The target is a glutaredoxin family protein from Cetobacterium.

Target sequence: MKIILFTLPTCKYCIPAKELLNDRKDIKIINLESHEELAIKYGIRSVPTLIEERCNEFKSYVGLDQIQEFIKKNTYSKPCCKDN

Starting antibody Fv, numbered sequentially along each chain: VH: EVQLQESGPSLVKPSQTLSLTCSVTGDSVTSAEWSWIRKFPGNKLEYMGYINIFGSTGYHPSLKSRISITRDTSKNQYYLQLNSVTTEDTATYYCARIIGDYWGQGTSVTVSS VL: DIVLTQSPATLSVTPGDSVSLSCRASQSVGNGLHWYQQKSHESPRLLIKYASTLASGIPSRFSGSGSGTDFTLSINSVETEDFGMYFCQQGYGPIVTFGGGTKLEIK

Predicted complex (target, then binder):
């Protein structure tokens, strides 16, 4: 399982999104500026967007409100549970 | 709260360019995908096109030769230009965010001599 | 283009009836199918996103089901404010398309 926060440099709500997740070292932050292919892969149509990817499936948390809902789940990144 | 408001002329002559503005408050025009949608007489909806978070555009194939969608970050607005209009372009024009979780009020445009 | 075919074109019902509206896609759209309501002189309102997720502020009498090519919007116990037009929309393909709509009207 991977947890990715997608951002852009000009995104004003990306700063508070990063601050909400500041204590989470298991979350990868990706700047989309030179990575339009990742936006296509994950269907990113707005920033900030957090992606929880698990075993080739993903769930999106769009905007600050949904990112706060993700935090309330208290979910942490971990290896895919069925690799073997 | 995100709000969208269309503005522009209500009457355009055939062969002219239709120009509409969508003013956005409550979100940044650079932080989301924004679209133009129109409704013809008879309640038929057509998705015209979008401008994405990178500033790249995608257009309905039937409009591609005469449509342009642009944005202005400093004014927090995005725009529709539709060239060479005919009476068949008479419709109510809406701006919308992403999958239409927010829509503008709509602006009625008539193309007539 | 992915064509969305809605049926029936018109559905006449009495308040309190339960109804189902159909949207069929010309090719699979996964769960990328959304439902909108539009009443006279109003902008469209998002009802159901991603086939089955109720949009914020929408009453629980609305529900959506289906995946791939066949989708259904259900209204349990129609209320007088529910009459109007209903559109499906797909955002799976490279360009978004809408269905032709179903008019829900009072019998």

Every structure and binding outcome here was computed, and none was measured.

The first mutant combined heavy glycine 26 to glutamate with light proline 94 to lysine. Gly26 had grazed target Tyr13, and Pro94 had no steady contact. Predicted affinity increased, and this mutant became the parent. Glu26 still only grazed Tyr13 and Lys94 found no partner, so the contacts did not explain the gain.

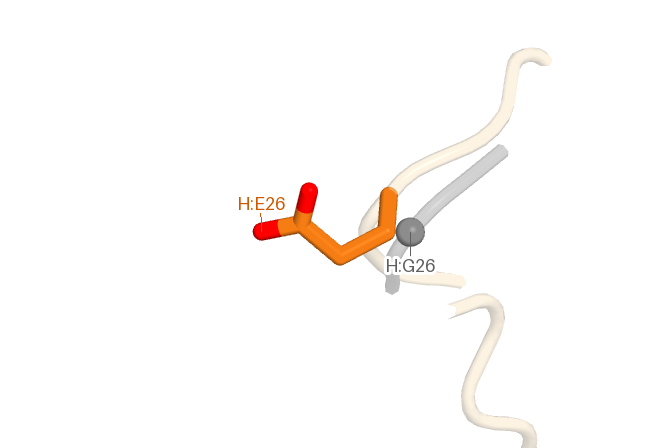
Heavy glycine 26 to glutamate, with no target residue near enough to draw; close-ups show old side chains gray, new ones orange and target residues blue. The close-ups each come from a single predicted structure, whose polar contacts are dashed; the description keeps to bonds found in a majority of the models.

Next came heavy serine 28 to alanine, heavy isoleucine 53 to phenylalanine and light lysine 49 to alanine. Ile53 had rested against target Leu8, while Ser28 and Lys49 brushed target Thr10 and Gln66, respectively. My guess from the prediction was that these edits greatly weakened binding. No reliable complex emerged. An aromatic ring may have been too bulky beside Leu8, though no edit was tested alone.

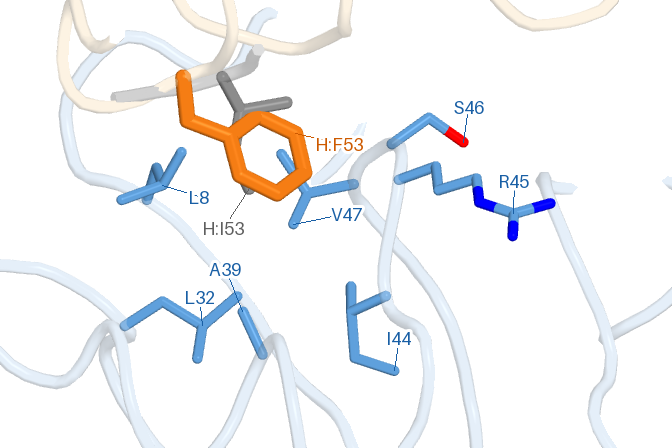
Heavy isoleucine 53 to phenylalanine, with target Leu8, Leu32, Ala39 and Ile44 through Val47.

Heavy glutamate 33 to tyrosine was paired with light threonine 53 to lysine. Glu33 had lain against target Arg45, their backbones hydrogen-bonded; Thr53 had no steady partner. Engineered into the parent, the pair loosened predicted binding severely. The antibody could not be placed with confidence, and I suspected the loss of an acid beside the positively charged Arg45.

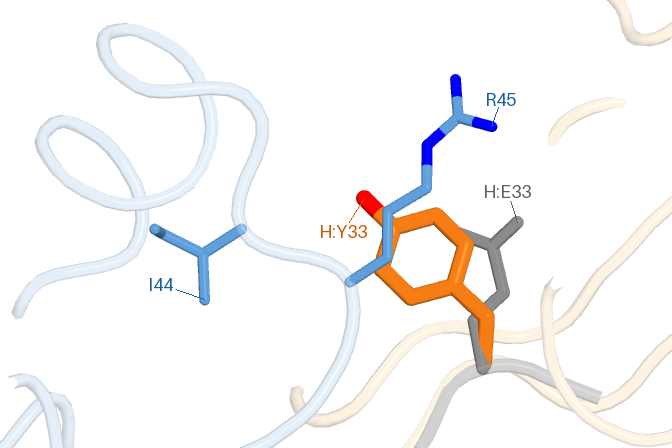
Heavy glutamate 33 to tyrosine, with target Ile44 and Arg45.

Another mutant carried heavy serine 31 to phenylalanine, heavy isoleucine 53 to threonine, light lysine 49 to arginine and light glycine 91 to leucine. Ser31 had shared a backbone hydrogen bond with target Val47, Ile53 met Leu8, Lys49 brushed Gln66, and Gly91 was unengaged. These edits were expected to make binding weaker. Phe31 kept the bond and added packing against target Leu8, Thr10, Cys11 and Val47. Thr53 still met Leu8, Arg49 formed a salt bridge with target Glu69, and Leu91 grazed Arg45. But the antibody shifted, gaining hydrogen bonds to target Glu36 while heavy Thr30, Phe54 and Ile98 lost hold of target Thr10, Leu32 and Arg45, respectively. Those losses apparently outweighed the new contacts.

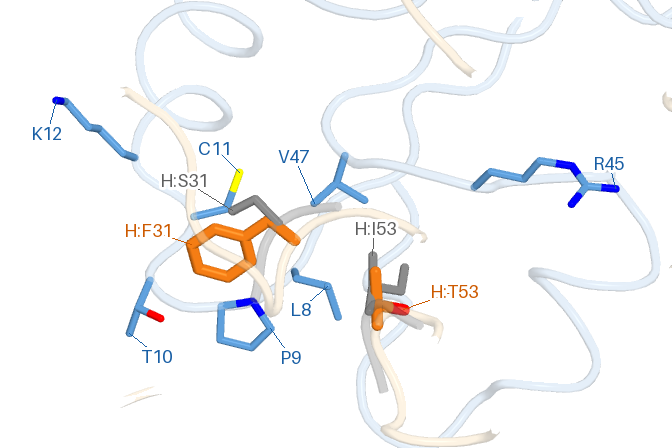
Heavy serine 31 to phenylalanine and isoleucine 53 to threonine, with target Leu8 through Lys12, Arg45 and Val47.

Heavy isoleucine 53 to threonine was also tried with heavy glutamate 26 to glycine and threonine 30 to serine. Ile53 had touched target Leu8, Glu26 skimmed Tyr13, and Thr30 hydrogen-bonded to Thr10. In sum, the prediction was a large setback. There was no dependable pose to inspect, but trimming nonpolar surface at both 30 and 53 may have cost packing.

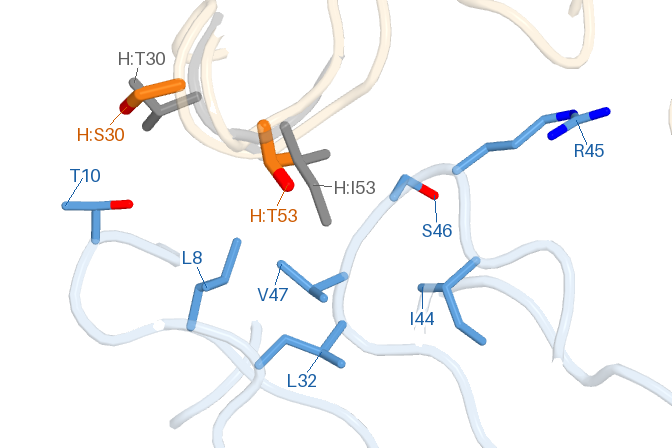
Heavy isoleucine 53 to threonine and threonine 30 to serine, with target Leu8, Thr10, Leu32 and Ile44 through Val47.

Then came heavy serine 31 to methionine, asparagine 52 to glutamate, isoleucine 53 to serine and serine 56 to histidine. Ser31 and Ile53 had held target Val47 and Leu8, while Asn52 and Ser56 lightly touched target Glu36. Computed affinity fell far below the parent's. The binding position became uncertain, plausibly because Glu52 repelled Glu36 and Ser53 offered Leu8 little hydrophobic surface.

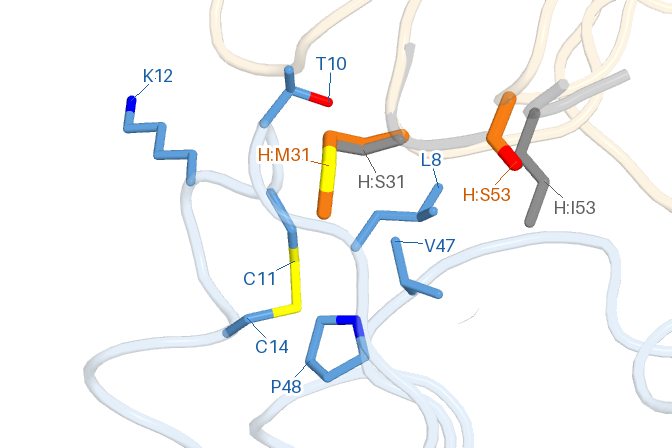
Heavy isoleucine 53 to serine and serine 31 to methionine, overlaid on the parent's pose, with target Leu8, Thr10, Cys11, Lys12, Cys14, Val47 and Pro48.

Heavy serine 31 to lysine and isoleucine 53 to valine revisited the residues holding target Val47 and Leu8. The prediction suggested that they weakened binding. Neither new residue kept a steady contact. The antibody moved, making new light-chain contacts with target Glu57 and Lys59 but losing the hydrogen bonds from heavy Thr30 and Glu33. Valine may have been too short, or lysine awkward in the Ser31 site.

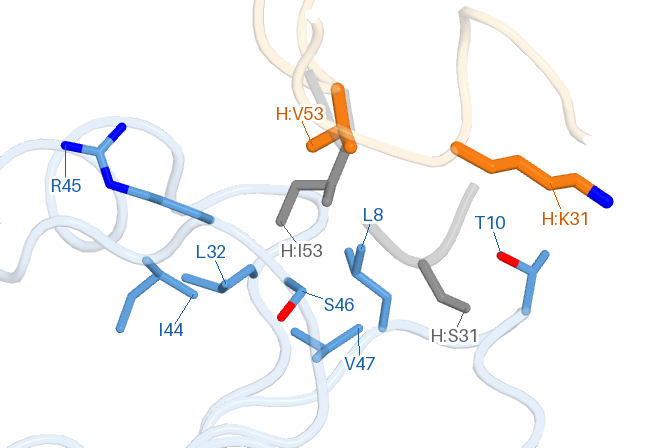
Heavy isoleucine 53 to valine and serine 31 to lysine, with target Leu8, Thr10, Leu32 and Ile44 through Val47.

Heavy asparagine 52 to aspartate and serine 56 to alanine came with light glycine 91 to phenylalanine. The heavy residues had bordered target Glu36, and Gly91 had no lasting contact. In the model, binding loosened drastically. No credible arrangement was found; an acid facing Glu36 and a bulky ring near target Arg45 were both possible causes.

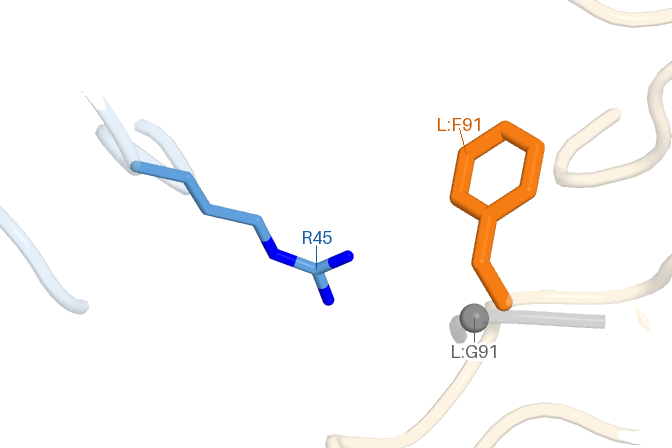
Light glycine 91 to phenylalanine, with target Arg45.

Heavy isoleucine 53 to leucine was joined by light threonine 53 to lysine, glycine 91 to aspartate and glycine 93 to serine. Only Ile53 had made steady contact, with target Leu8. Adding these was predicted to make binding tighter, and all were carried forward. Leu53 touched target Arg45, Ser46 and Val47 as well as Leu8, and Asp91 formed a salt bridge with Arg45. Light Lys53 and Ser93 had no steady partners. Leucine's different branching and the new charge pair probably helped. The tolerance of Lys53 here also pointed to heavy Tyr33 as the earlier problem.

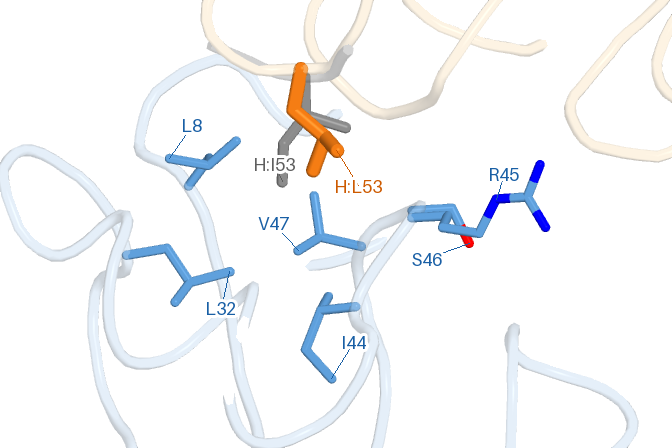
Heavy isoleucine 53 to leucine, with target Leu8, Leu32 and Ile44 through Val47.

In the new parent, heavy asparagine 52 to arginine and leucine 53 to glutamine altered a glancing contact with target Glu36 and the packing around Leu8. The computed result was a major setback. The complex could not be modelled reliably. Although arginine complemented Glu36 in charge, it may not have fitted, and glutamine put a polar amide in a largely hydrophobic spot.

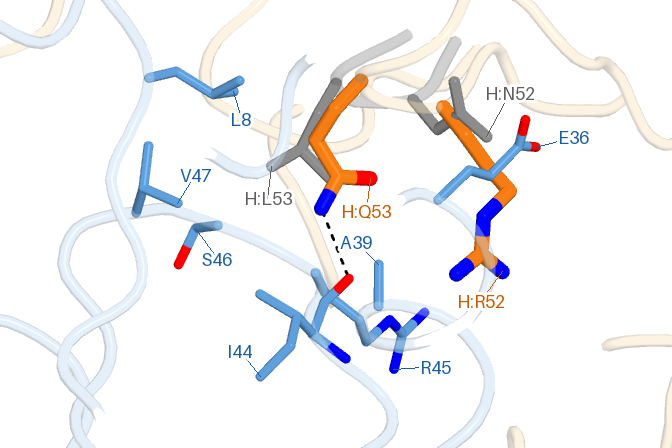
Heavy leucine 53 to glutamine and asparagine 52 to arginine, with target Leu8, Glu36, Ala39 and Ile44 through Val47.

Heavy phenylalanine 54 to arginine was combined with heavy serine 56 to histidine. Phe54 had lain across target Leu32, Glu36 and Ala39, with Ser56 just reaching Glu36. Predicted affinity decreased sharply. Arg54 formed a salt bridge with Glu36 and a hydrogen bond to the target Glu33 backbone, but left Leu32 and Ala39; His56 only brushed Glu36. Polar bonds seemed a poor trade for the ring's hydrophobic packing.

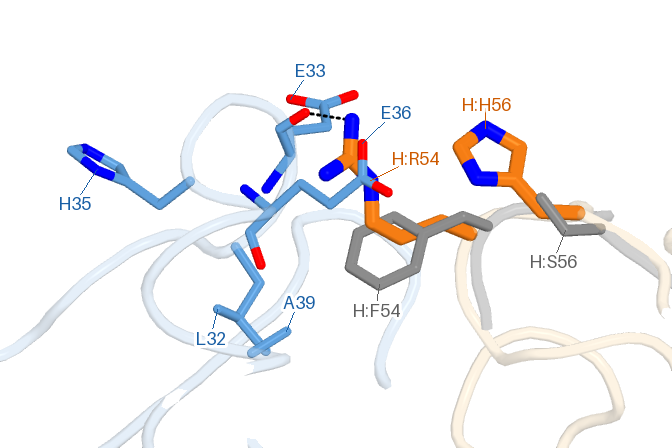
Heavy phenylalanine 54 to arginine and serine 56 to histidine, with target Leu32, Glu33, His35, Glu36 and Ala39.

Heavy threonine 30 to arginine came with heavy tryptophan 34 to glutamine. Thr30 had hydrogen-bonded to target Thr10, while Trp34 made no steady contact. My reading of the prediction was that the pair strengthened binding, and it became the parent. Arg30 reached target Glu33 in a salt bridge, and heavy Asp27, Ile98 and Ile99 gained packing against target Tyr13, Ser46 and Arg45, respectively. The bridge was a likely contributor, though Gln34, still without a target partner, may have helped reshape the loop.

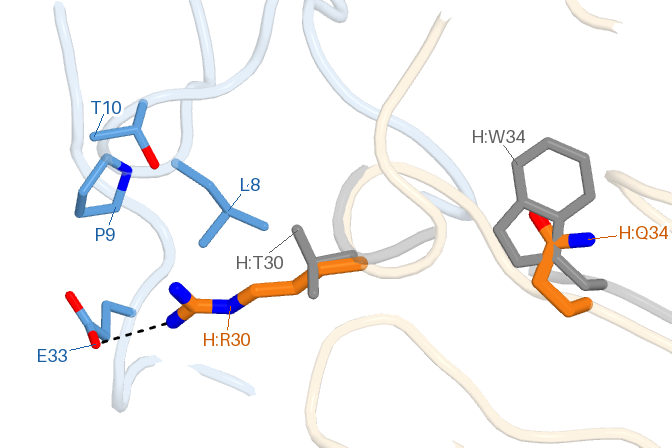
Heavy threonine 30 to arginine and tryptophan 34 to glutamine, with target Leu8, Pro9, Thr10 and Glu33.

The following edits were heavy glutamate 33 to aspartate, serine 56 to arginine and aspartate 101 to glycine. By now heavy Glu33 also had a salt bridge to target Arg45, and Ser56 hydrogen-bonded to target Glu36; Asp101 had no steady contact. The edits tightened modelled binding and were kept. Asp33 lost the bridge but retained its packing and backbone bond, while Arg56 formed a salt bridge with Glu36. Heavy Glu1, Asp27 and Ser28 gained hydrogen bonds to target Tyr13, Lys12 and Thr10, respectively. Together these presumably outweighed the losses, which included the bond from heavy Asn52 to Glu36.

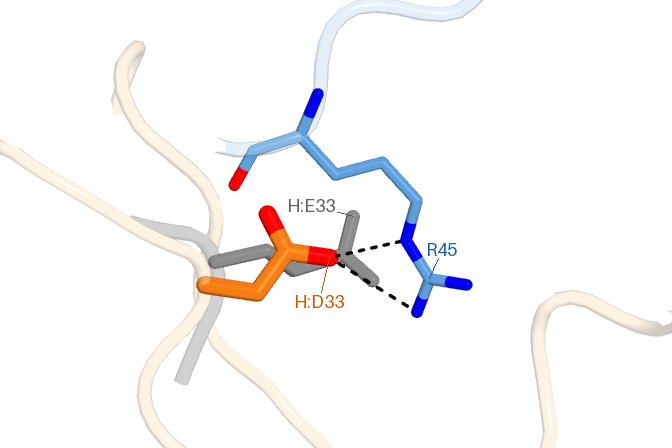
Heavy glutamate 33 to aspartate, with target Arg45.

Heavy phenylalanine 54 to valine was tried with heavy isoleucine 99 to leucine. Phe54 had covered target Leu32, Glu36 and Ala39, and Ile99 leaned on target Arg45 and Ser46. Binding was expected to be much weaker. Val54 kept only Glu36, Leu99 kept only Arg45, and heavy Asp27 left Tyr13, although heavy Leu53 gained some packing. Position 54 seemed to need size as well as hydrophobicity.

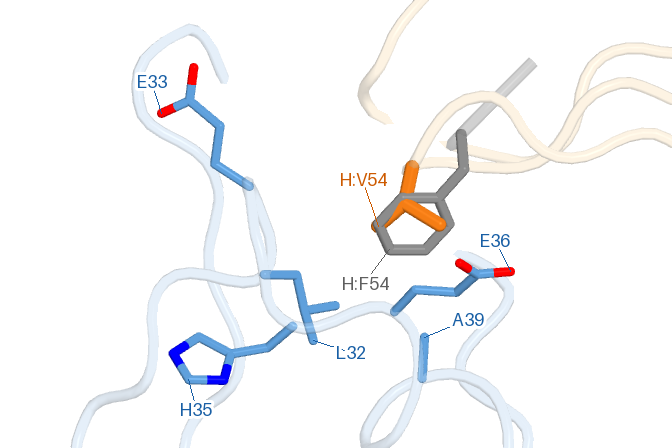
Heavy phenylalanine 54 to valine, with target Leu32, Glu33, His35, Glu36 and Ala39.

A further mutant had heavy arginine 30 to serine, serine 31 to glycine, aspartate 33 to asparagine and arginine 56 to lysine. The arginines had bridged to target Glu33 and Glu36, while Ser31 and Asp33 bonded to the backbone of target Val47 and Arg45. Overall, this was a large predicted setback. Both backbone bonds survived and Lys56 still paired with Glu36, but Ser30 merely grazed Leu8. The lost bridge was the visible cost; glycine's flexibility and the missing charge near Arg45 may have added to it.

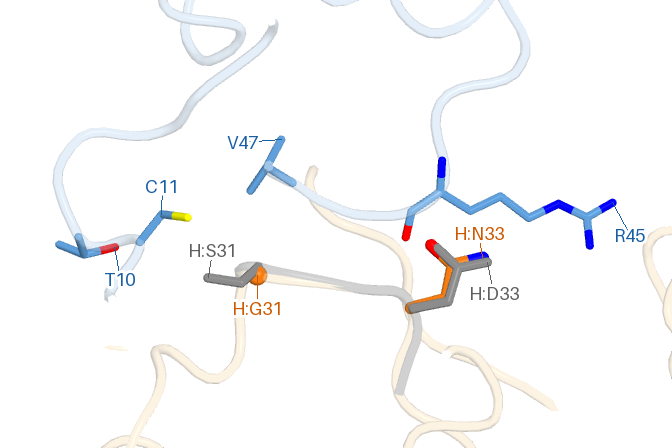
Heavy serine 31 to glycine and aspartate 33 to asparagine, with target Thr10, Cys11, Arg45 and Val47.

Heavy aspartate 33 to alanine and phenylalanine 54 to histidine came with light lysine 94 to asparagine. Asp33 had held target Arg45, Lys94 brushed it, and Phe54 spanned target Leu32, Glu36 and Ala39. Relative to the parent, computed affinity dropped steeply. Ala33 kept only its backbone bond, and Asn94 had no partner. His54 still touched Glu36 and hydrogen-bonded to the Leu32 backbone, but no longer packed with Leu32 or Ala39. The pose shifted, breaking a salt bridge the parent had between light Lys53 and target Glu69. Reduced packing at both heavy positions was the likely cause.

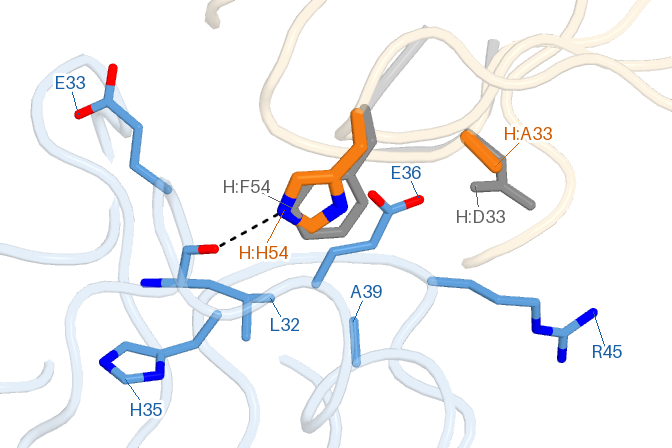
Heavy phenylalanine 54 to histidine and aspartate 33 to alanine, with target Leu32, Glu33, His35, Glu36, Ala39 and Arg45.

The best design was therefore the parent that introduced heavy Asp33, Arg56 and Gly101. It also retained heavy Glu26, Arg30, Gln34 and Leu53, and light Lys53, Asp91, Ser93 and Lys94. It was predicted to bind far better than the start, with a confidently modelled interface.

Final sequence: VH: EVQLQESGPSLVKPSQTLSLTCSVTEDSVRSADQSWIRKFPGNKLEYMGYINLFGRTGYHPSLKSRISITRDTSKNQYYLQLNSVTTEDTATYYCARIIGGYWGQGTSVTVSS VL: DIVLTQSPATLSVTPGDSVSLSCRASQSVGNGLHWYQQKSHESPRLLIKYASKLASGIPSRFSGSGSGTDFTLSINSVETEDFGMYFCQQDYSKIVTFGGGTKLEIK

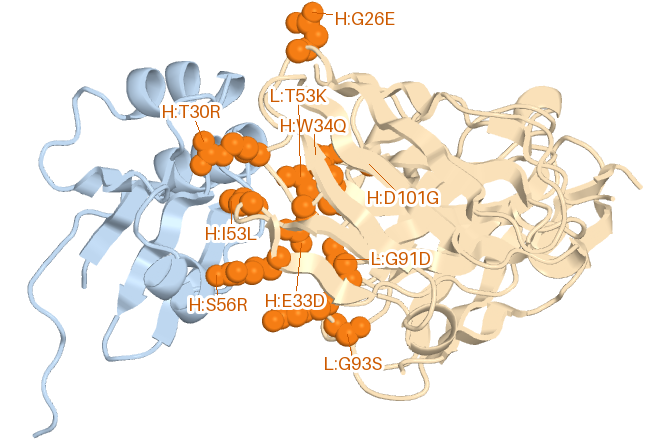
The final complex, with the target pale blue, the antibody pale orange and side chains that differ from the start as orange spheres.

With the caveat that edits always came in groups, the predictions favored a hydrophobic core of heavy Leu53 against target Leu8, Arg45 and Ser46, and heavy Phe54 across target Leu32, Glu36 and Ala39. Beside it, they favored serine at heavy 31 and an acid at heavy 33, bonded through their backbones to target Val47 and Arg45, with heavy Ile99 against Arg45 and Ser46. Around the edge they favored complementary charges: heavy Arg30 and Arg56 for target Glu33 and Glu36, heavy Glu26 for target Lys12, and light Lys49 and Lys53 for target Asp65 and Glu69. They disfavored polar, shorter or aromatic residues at heavy 53, smaller or polar ones at heavy 54, charged ones at heavy 52, replacing heavy Ser31, and removing the acid at heavy 33.